Biochemist: The target is the phosphocarrier protein HPr from a Deltaproteobacteria bacterium: MIVEETFEIVNEKGMHARAAGKVVALAKQFESEIYLIKDGNAVDAKSILEMMTLAAAKGSKVTVRAEGRDAQTAVAAIGAVIEDKFGEEA

The starting antibody Fv, numbered sequentially along each chain, is: VH: EVQLVESGGGLVQPGGSLRLSCAASGFTISDYPTHWVRQAPGKGLEWVASIEPNRDLTSYADSVKGRFTISADTSKNTAYLQMNSLRAEDTAVYYCARPNPNENVVSGGGTRMDYWGQGTLVTVSS VL: DIQMTQSPSSLSASVGDRVTITCRASQSEFASIAWYQQKPGKAPKLLIYSVYNLQSGVPSRFSGSRSGTDFTLTISSLQPEDFATYYCQQLDYISLTATFGQGTKVEIK

Structural biologist: Every structure and binding effect here is a computational prediction, with no experimental measurement behind it.

Biochemist: What does L:V51R do?

Structural biologist: It is predicted to be strongly deleterious. L:Val51, in CDR-L2, rests against target Asp84, and with arginine the complex cannot be modelled reliably. Despite the favorable charge, the long side chain may not fit.

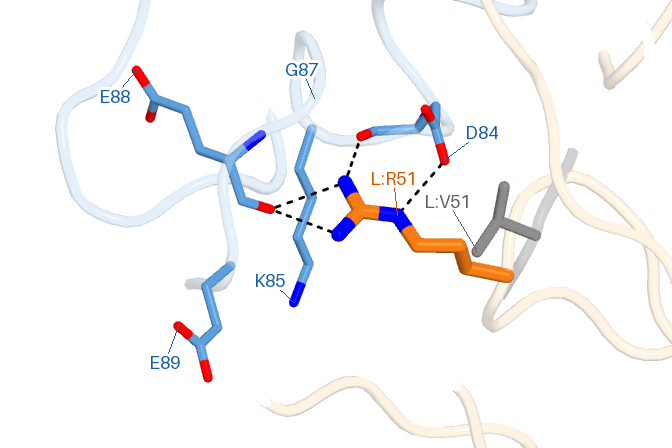
L:V51R near target Asp84 and Lys85, with the old side chain gray, the new one orange and target residues blue. The close-ups each come from a single predicted structure, whose polar contacts are dashed; the text counts only contacts that most of the models share.

Biochemist: How about H:V105P+H:S107D+H:G109P+L:Y49W?

Structural biologist: The set is predicted to be highly deleterious, leaving no trustworthy binding mode. The original residues only graze the target, at Glu5, Phe7, Ala76 and Glu83. Two prolines could distort CDR-H3, and aspartate could repel target Glu83, but these effects cannot be separated.

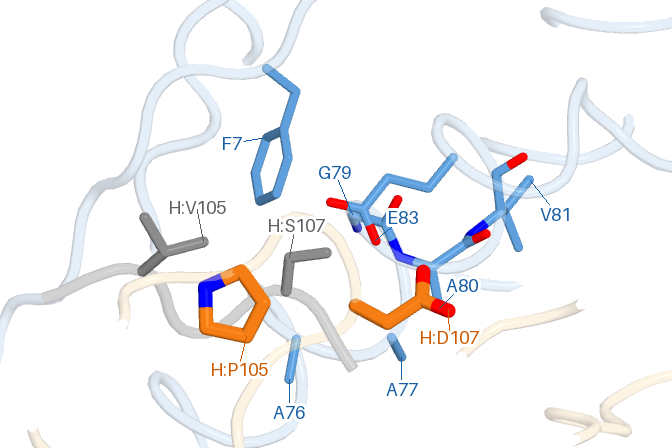
H:S107D and H:V105P overlaid on the earlier pose, near target Phe7 and Glu83.

Biochemist: And H:R55T+H:S107N+L:Y49W+L:Y52N?

Structural biologist: A strongly deleterious effect is predicted, and the placement becomes uncertain. In the incumbent, still the starting design, H:Arg55 lies against target Asp70 and Thr73. L:Tyr52 covers target Asp84 and Lys85 and hydrogen-bonds to the Glu88 backbone. Shortening both may sacrifice useful surface.

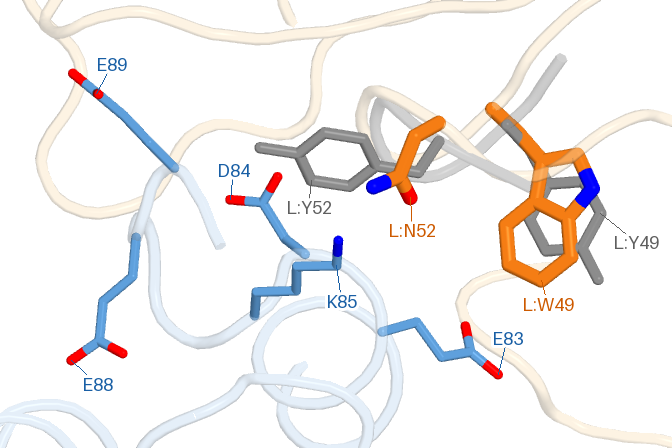
L:Y52N and L:Y49W near target Glu83, Asp84 and Lys85.

Biochemist: What about H:P101Y alone?

Structural biologist: It is predicted to be neutral, so the incumbent stays. The CDR-H3 proline has no stable contact, whereas tyrosine meets target Gln72 and Ala76 and hydrogen-bonds to Thr73. Losing the salt bridge between L:Arg66 and target Asp84 may offset that gain.

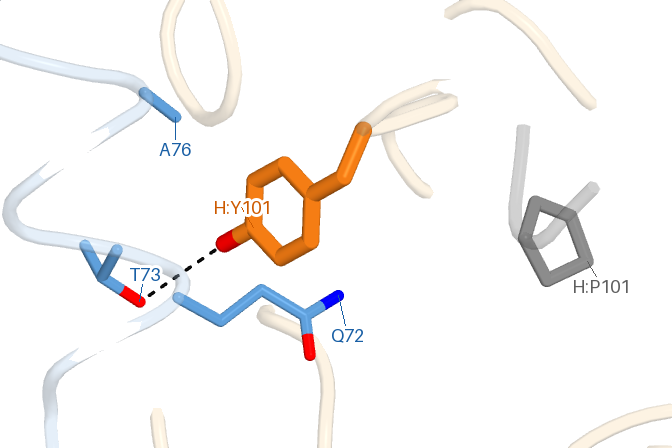
H:P101Y near target Gln72, Thr73 and Ala76, with the old binder overlaid on the new pose.

Biochemist: How does H:R55Y+H:N104D fare?

Structural biologist: The pair is predicted to be severely deleterious, with no dependable docking. H:Asn104 has no lasting contact to lose, but the mutations remove a positive charge beside target Asp70 and add a negative one, which may suit this acidic surface poorly.

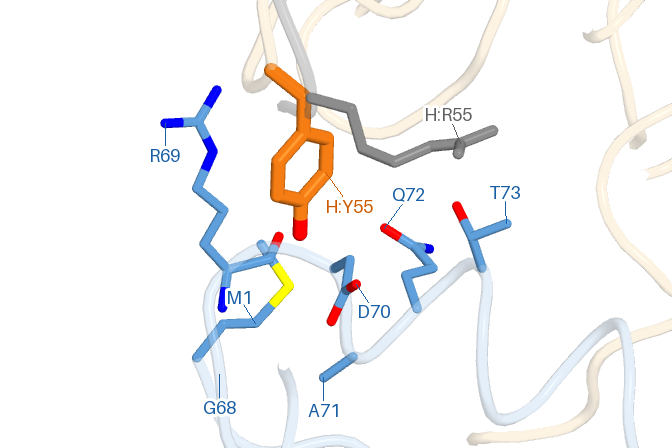
H:R55Y overlaid on the earlier pose, near target Arg69, Asp70 and Thr73.

Biochemist: Take H:D31Y+H:Y32V+H:G110K+L:Y93N.

Structural biologist: This is predicted to be very deleterious, and its geometry is unresolved. H:Asp31 and H:Gly110 only brush the target, but H:Tyr32 hydrogen-bonds to target Gln72, and L:Tyr93 covers target Ala77 and Ala80. Small helical side chains leave room for rings, so losing those tyrosines is a plausible cause.

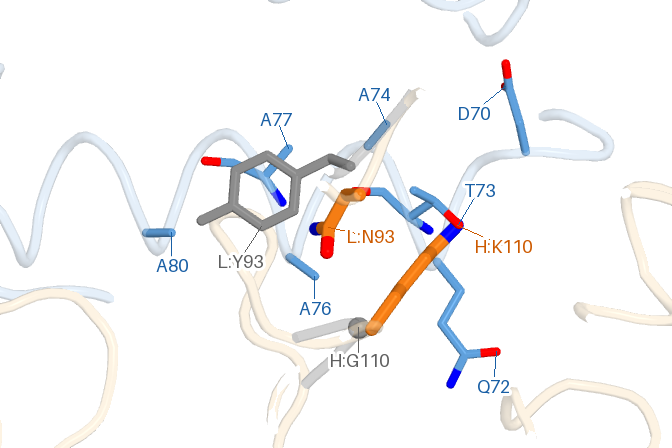
L:Y93N and H:G110K overlaid on the earlier pose, near target Ala76, Ala77 and Ala80.

Biochemist: What happens with H:P101Y+H:V105K?

Structural biologist: Together they are predicted to be beneficial, and this mutant becomes the incumbent. H:Tyr101 sits against target Gln72 and Ala76, while H:Lys105 leans on target Glu5, which valine only skims. L:Phe30 gains target Lys22, and L:Ile94 loses target Phe30. Since the tyrosine alone is neutral, the lysine probably helps, perhaps through charge complementarity.

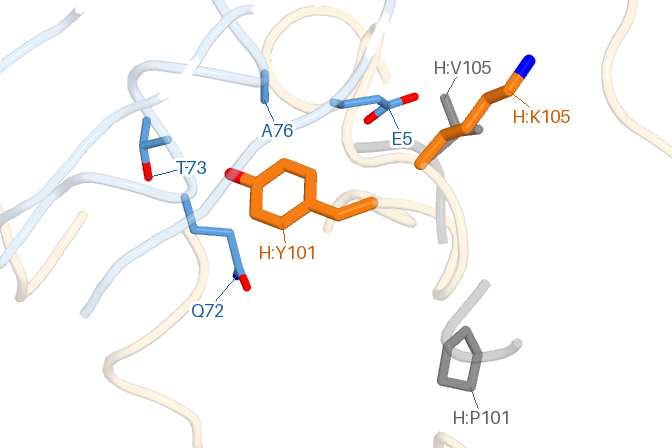
H:V105K and H:P101Y near target Glu5, Gln72, Thr73 and Ala76.

Biochemist: From there, H:N54T+H:K105Y+L:F30L+L:V51W?

Structural biologist: The combination is predicted to be heavily deleterious, yielding no credible arrangement. It replaces H:Asn54, which hydrogen-bonds to the target Arg69 backbone, and the lysine beside target Glu5. It also shrinks L:Phe30 against target Lys22, Ala25 and Leu26, and again enlarges L:Val51. Any of these could matter.

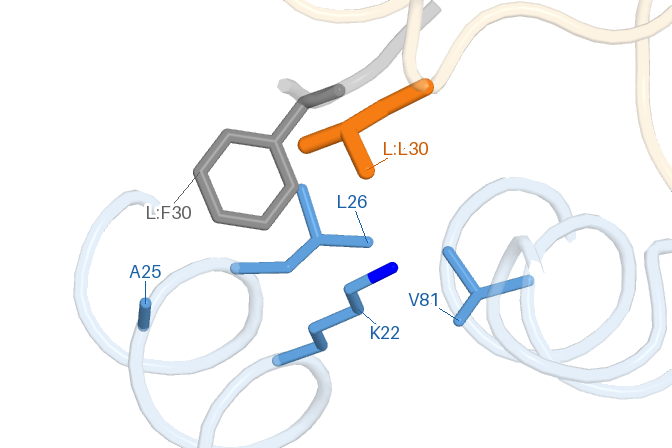
L:F30L near target Lys22, Ala25 and Leu26.

Biochemist: And H:R55K+H:G109S?

Structural biologist: They are predicted to be strongly deleterious. H:Arg55 touches target Phe30 in this incumbent, but lysine lies against target Met1 and Arg69 instead, and H:Glu52 loses its packing on target Thr73. Serine, like glycine, just grazes target Ala76. Positive charge alone may not substitute for arginine, though the serine could also be responsible.

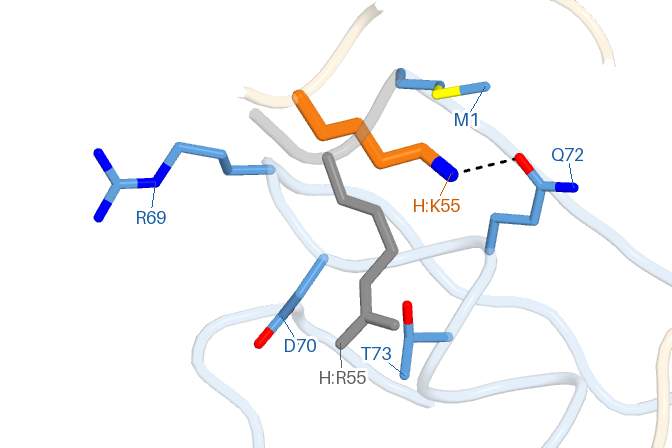
H:R55K near target Met1, Arg69 and Asp70, with the old binder overlaid on the new pose.

Biochemist: What of H:N54T+H:K105R+H:S107D+L:Y52K?

Structural biologist: The prediction is sharply deleterious, without a convincing bound structure. H:Asn54 and L:Tyr52 are replaced again, putting their contacts with target Arg69, Asp84 and Lys85 at risk. Arginine keeps the charge at H:105, but aspartate at H:107, whose backbone now hydrogen-bonds to target Glu5, could be repelled.

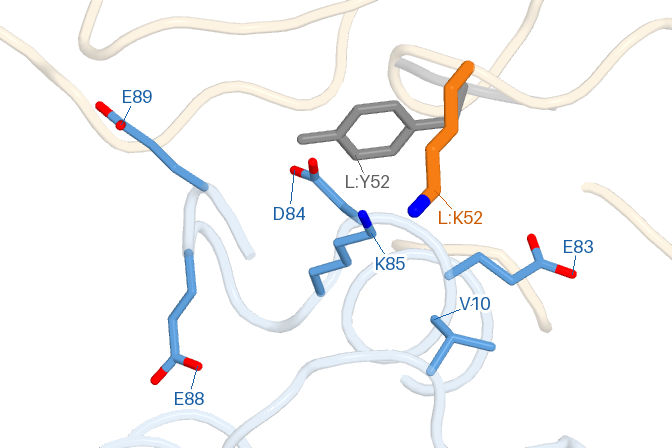
L:Y52K overlaid on the earlier pose, near target Asp84, Lys85 and Glu88.

Biochemist: What does H:N102F do?

Structural biologist: It is predicted to be strongly beneficial and is carried forward. Asparagine makes no persistent contact, while phenylalanine nestles against target Glu5, Phe7, Val75 and Ala76. The ring probably buries a largely hydrophobic patch between strand and helix. Meanwhile L:Ile94 regains target Phe30, and L:Phe30 loses target Lys22.

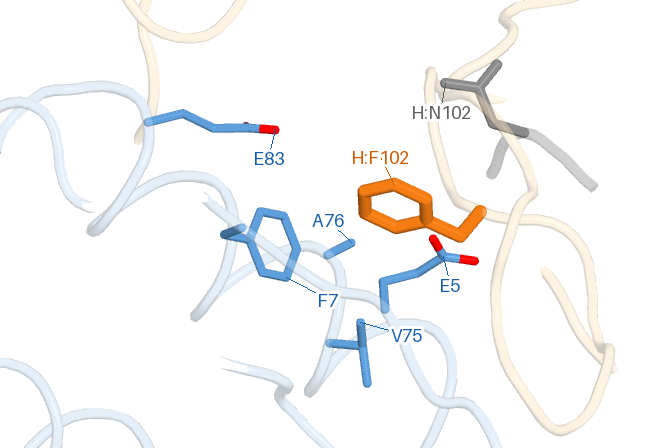
H:N102F near target Glu5, Phe7, Val75 and Ala76, with the old binder overlaid on the new pose.

Biochemist: How about H:N100Y+H:K105V+H:G109T+L:I94V?

Structural biologist: This mutant is predicted to be beneficial and takes over as incumbent. H:Lys105 no longer has a stable contact, and the restored valine packs against target Val3 and forms a backbone hydrogen bond with Glu4. Valine's preference for extended conformations may suit pairing with this strand.

Neither residue at H:100 engages the target steadily, and H:109 only brushes target Glu5 either way. L:Val94 keeps target Gln29 but gives up Leu26 and Phe30. No single mutation can be credited.

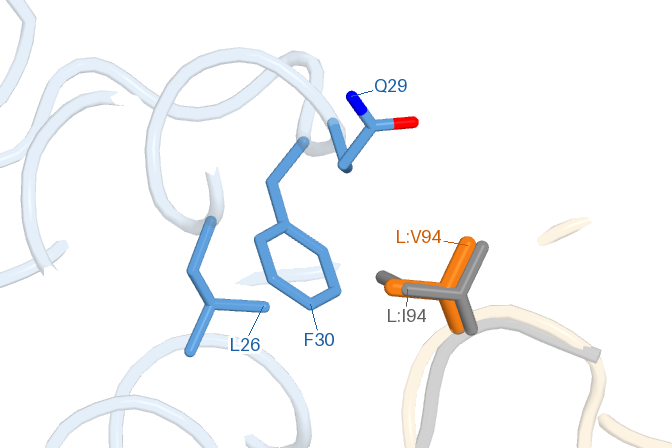
L:I94V near target Leu26, Gln29 and Phe30.

Biochemist: And H:V105T?

Structural biologist: A neutral effect is predicted, so valine stays. The similarly branched threonine loses the packing on target Val3 but keeps the backbone bond to Glu4. New hydrogen bonds, from H:Gly108 to the target Glu4 backbone and from H:Asn54 to the target Arg69 backbone, may compensate.

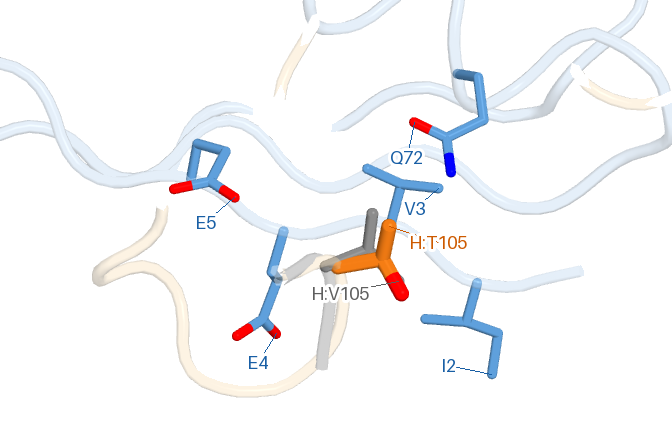
H:V105T near target Val3, Glu4 and Glu5.

Biochemist: What about H:Y101K?

Structural biologist: That is predicted to be severely deleterious. Tyrosine spans target Gln72, Thr73 and Ala76, whereas lysine finds no steady partner. H:Asp31 also loses target Met1, H:Tyr32 its hydrogen bond to target Gln72, and H:Phe102 its contact with target Val75. Although neutral when introduced alone, the ring may now brace its neighbors.

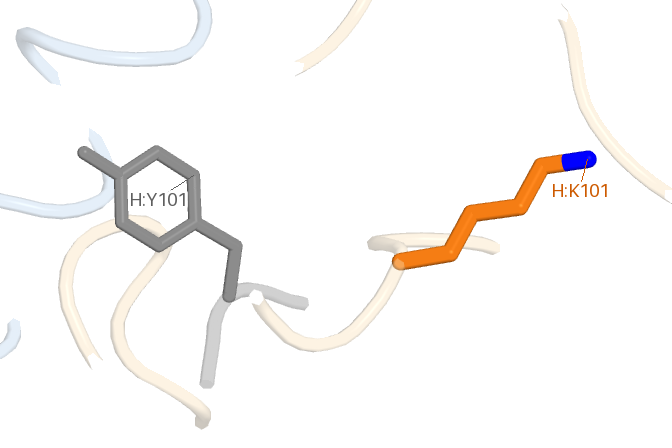
H:Y101K, with the old binder overlaid on the new pose.

Biochemist: And H:R55Y by itself?

Structural biologist: It is predicted to be strongly deleterious. Tyrosine keeps arginine's contact with target Asp70 and adds Arg69, and L:Val94 gains target Phe30. However, the hydrogen bonds from H:Tyr32 to target Gln72 and from H:Glu52 to target Thr73 vanish, as does H:Arg112's packing on target Ala76. The ring may shift the heavy chain's seating.

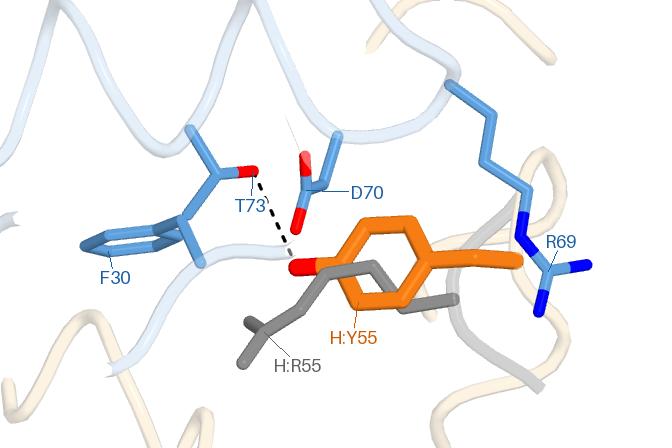
H:R55Y near target Phe30, Arg69, Asp70 and Thr73.

Biochemist: Which design is best overall?

Structural biologist: The one carrying H:N100Y+H:P101Y+H:N102F+H:G109T+L:I94V, with H:105 back to valine. It is predicted to be far better than the start, and its interface is modelled with confidence: VH: EVQLVESGGGLVQPGGSLRLSCAASGFTISDYPTHWVRQAPGKGLEWVASIEPNRDLTSYADSVKGRFTISADTSKNTAYLQMNSLRAEDTAVYYCARPYYFENVVSGTGTRMDYWGQGTLVTVSS VL: DIQMTQSPSSLSASVGDRVTITCRASQSEFASIAWYQQKPGKAPKLLIYSVYNLQSGVPSRFSGSRSGTDFTLTISSLQPEDFATYYCQQLDYVSLTATFGQGTKVEIK

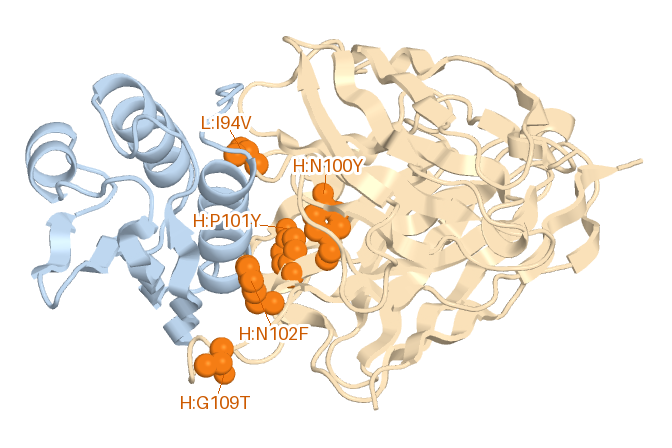
The final complex, with the target pale blue, the binder pale orange and side chains that differ from the start as orange spheres.

Biochemist: So what does this target want from a binder?

Structural biologist: The predictions favor aromatic rings along the target helix running through Gln72 to Ala80. H:Phe102 has the clearest support, reaching across to target Phe7, with H:Tyr101 beside it and L:Tyr93 over the alanines. At H:105, valine or threonine suits backbone pairing with target Glu4.

Around that core, they favor keeping the polar partners: H:Tyr32 with target Gln72, H:Glu52 with target Thr73, H:Asp56 with target Arg69, and H:Arg112 and L:Ser50 with target Glu83. Arginine is preferred at H:55, and compact L:Val51 beside target Asp84, alongside L:Tyr52.

They disfavor lysine at H:101, tyrosine at H:55 and arginine at L:51. New prolines or acidic residues in CDR-H3, and removal of the original contact tyrosines, also look unfavorable, though that evidence comes only from combined mutations.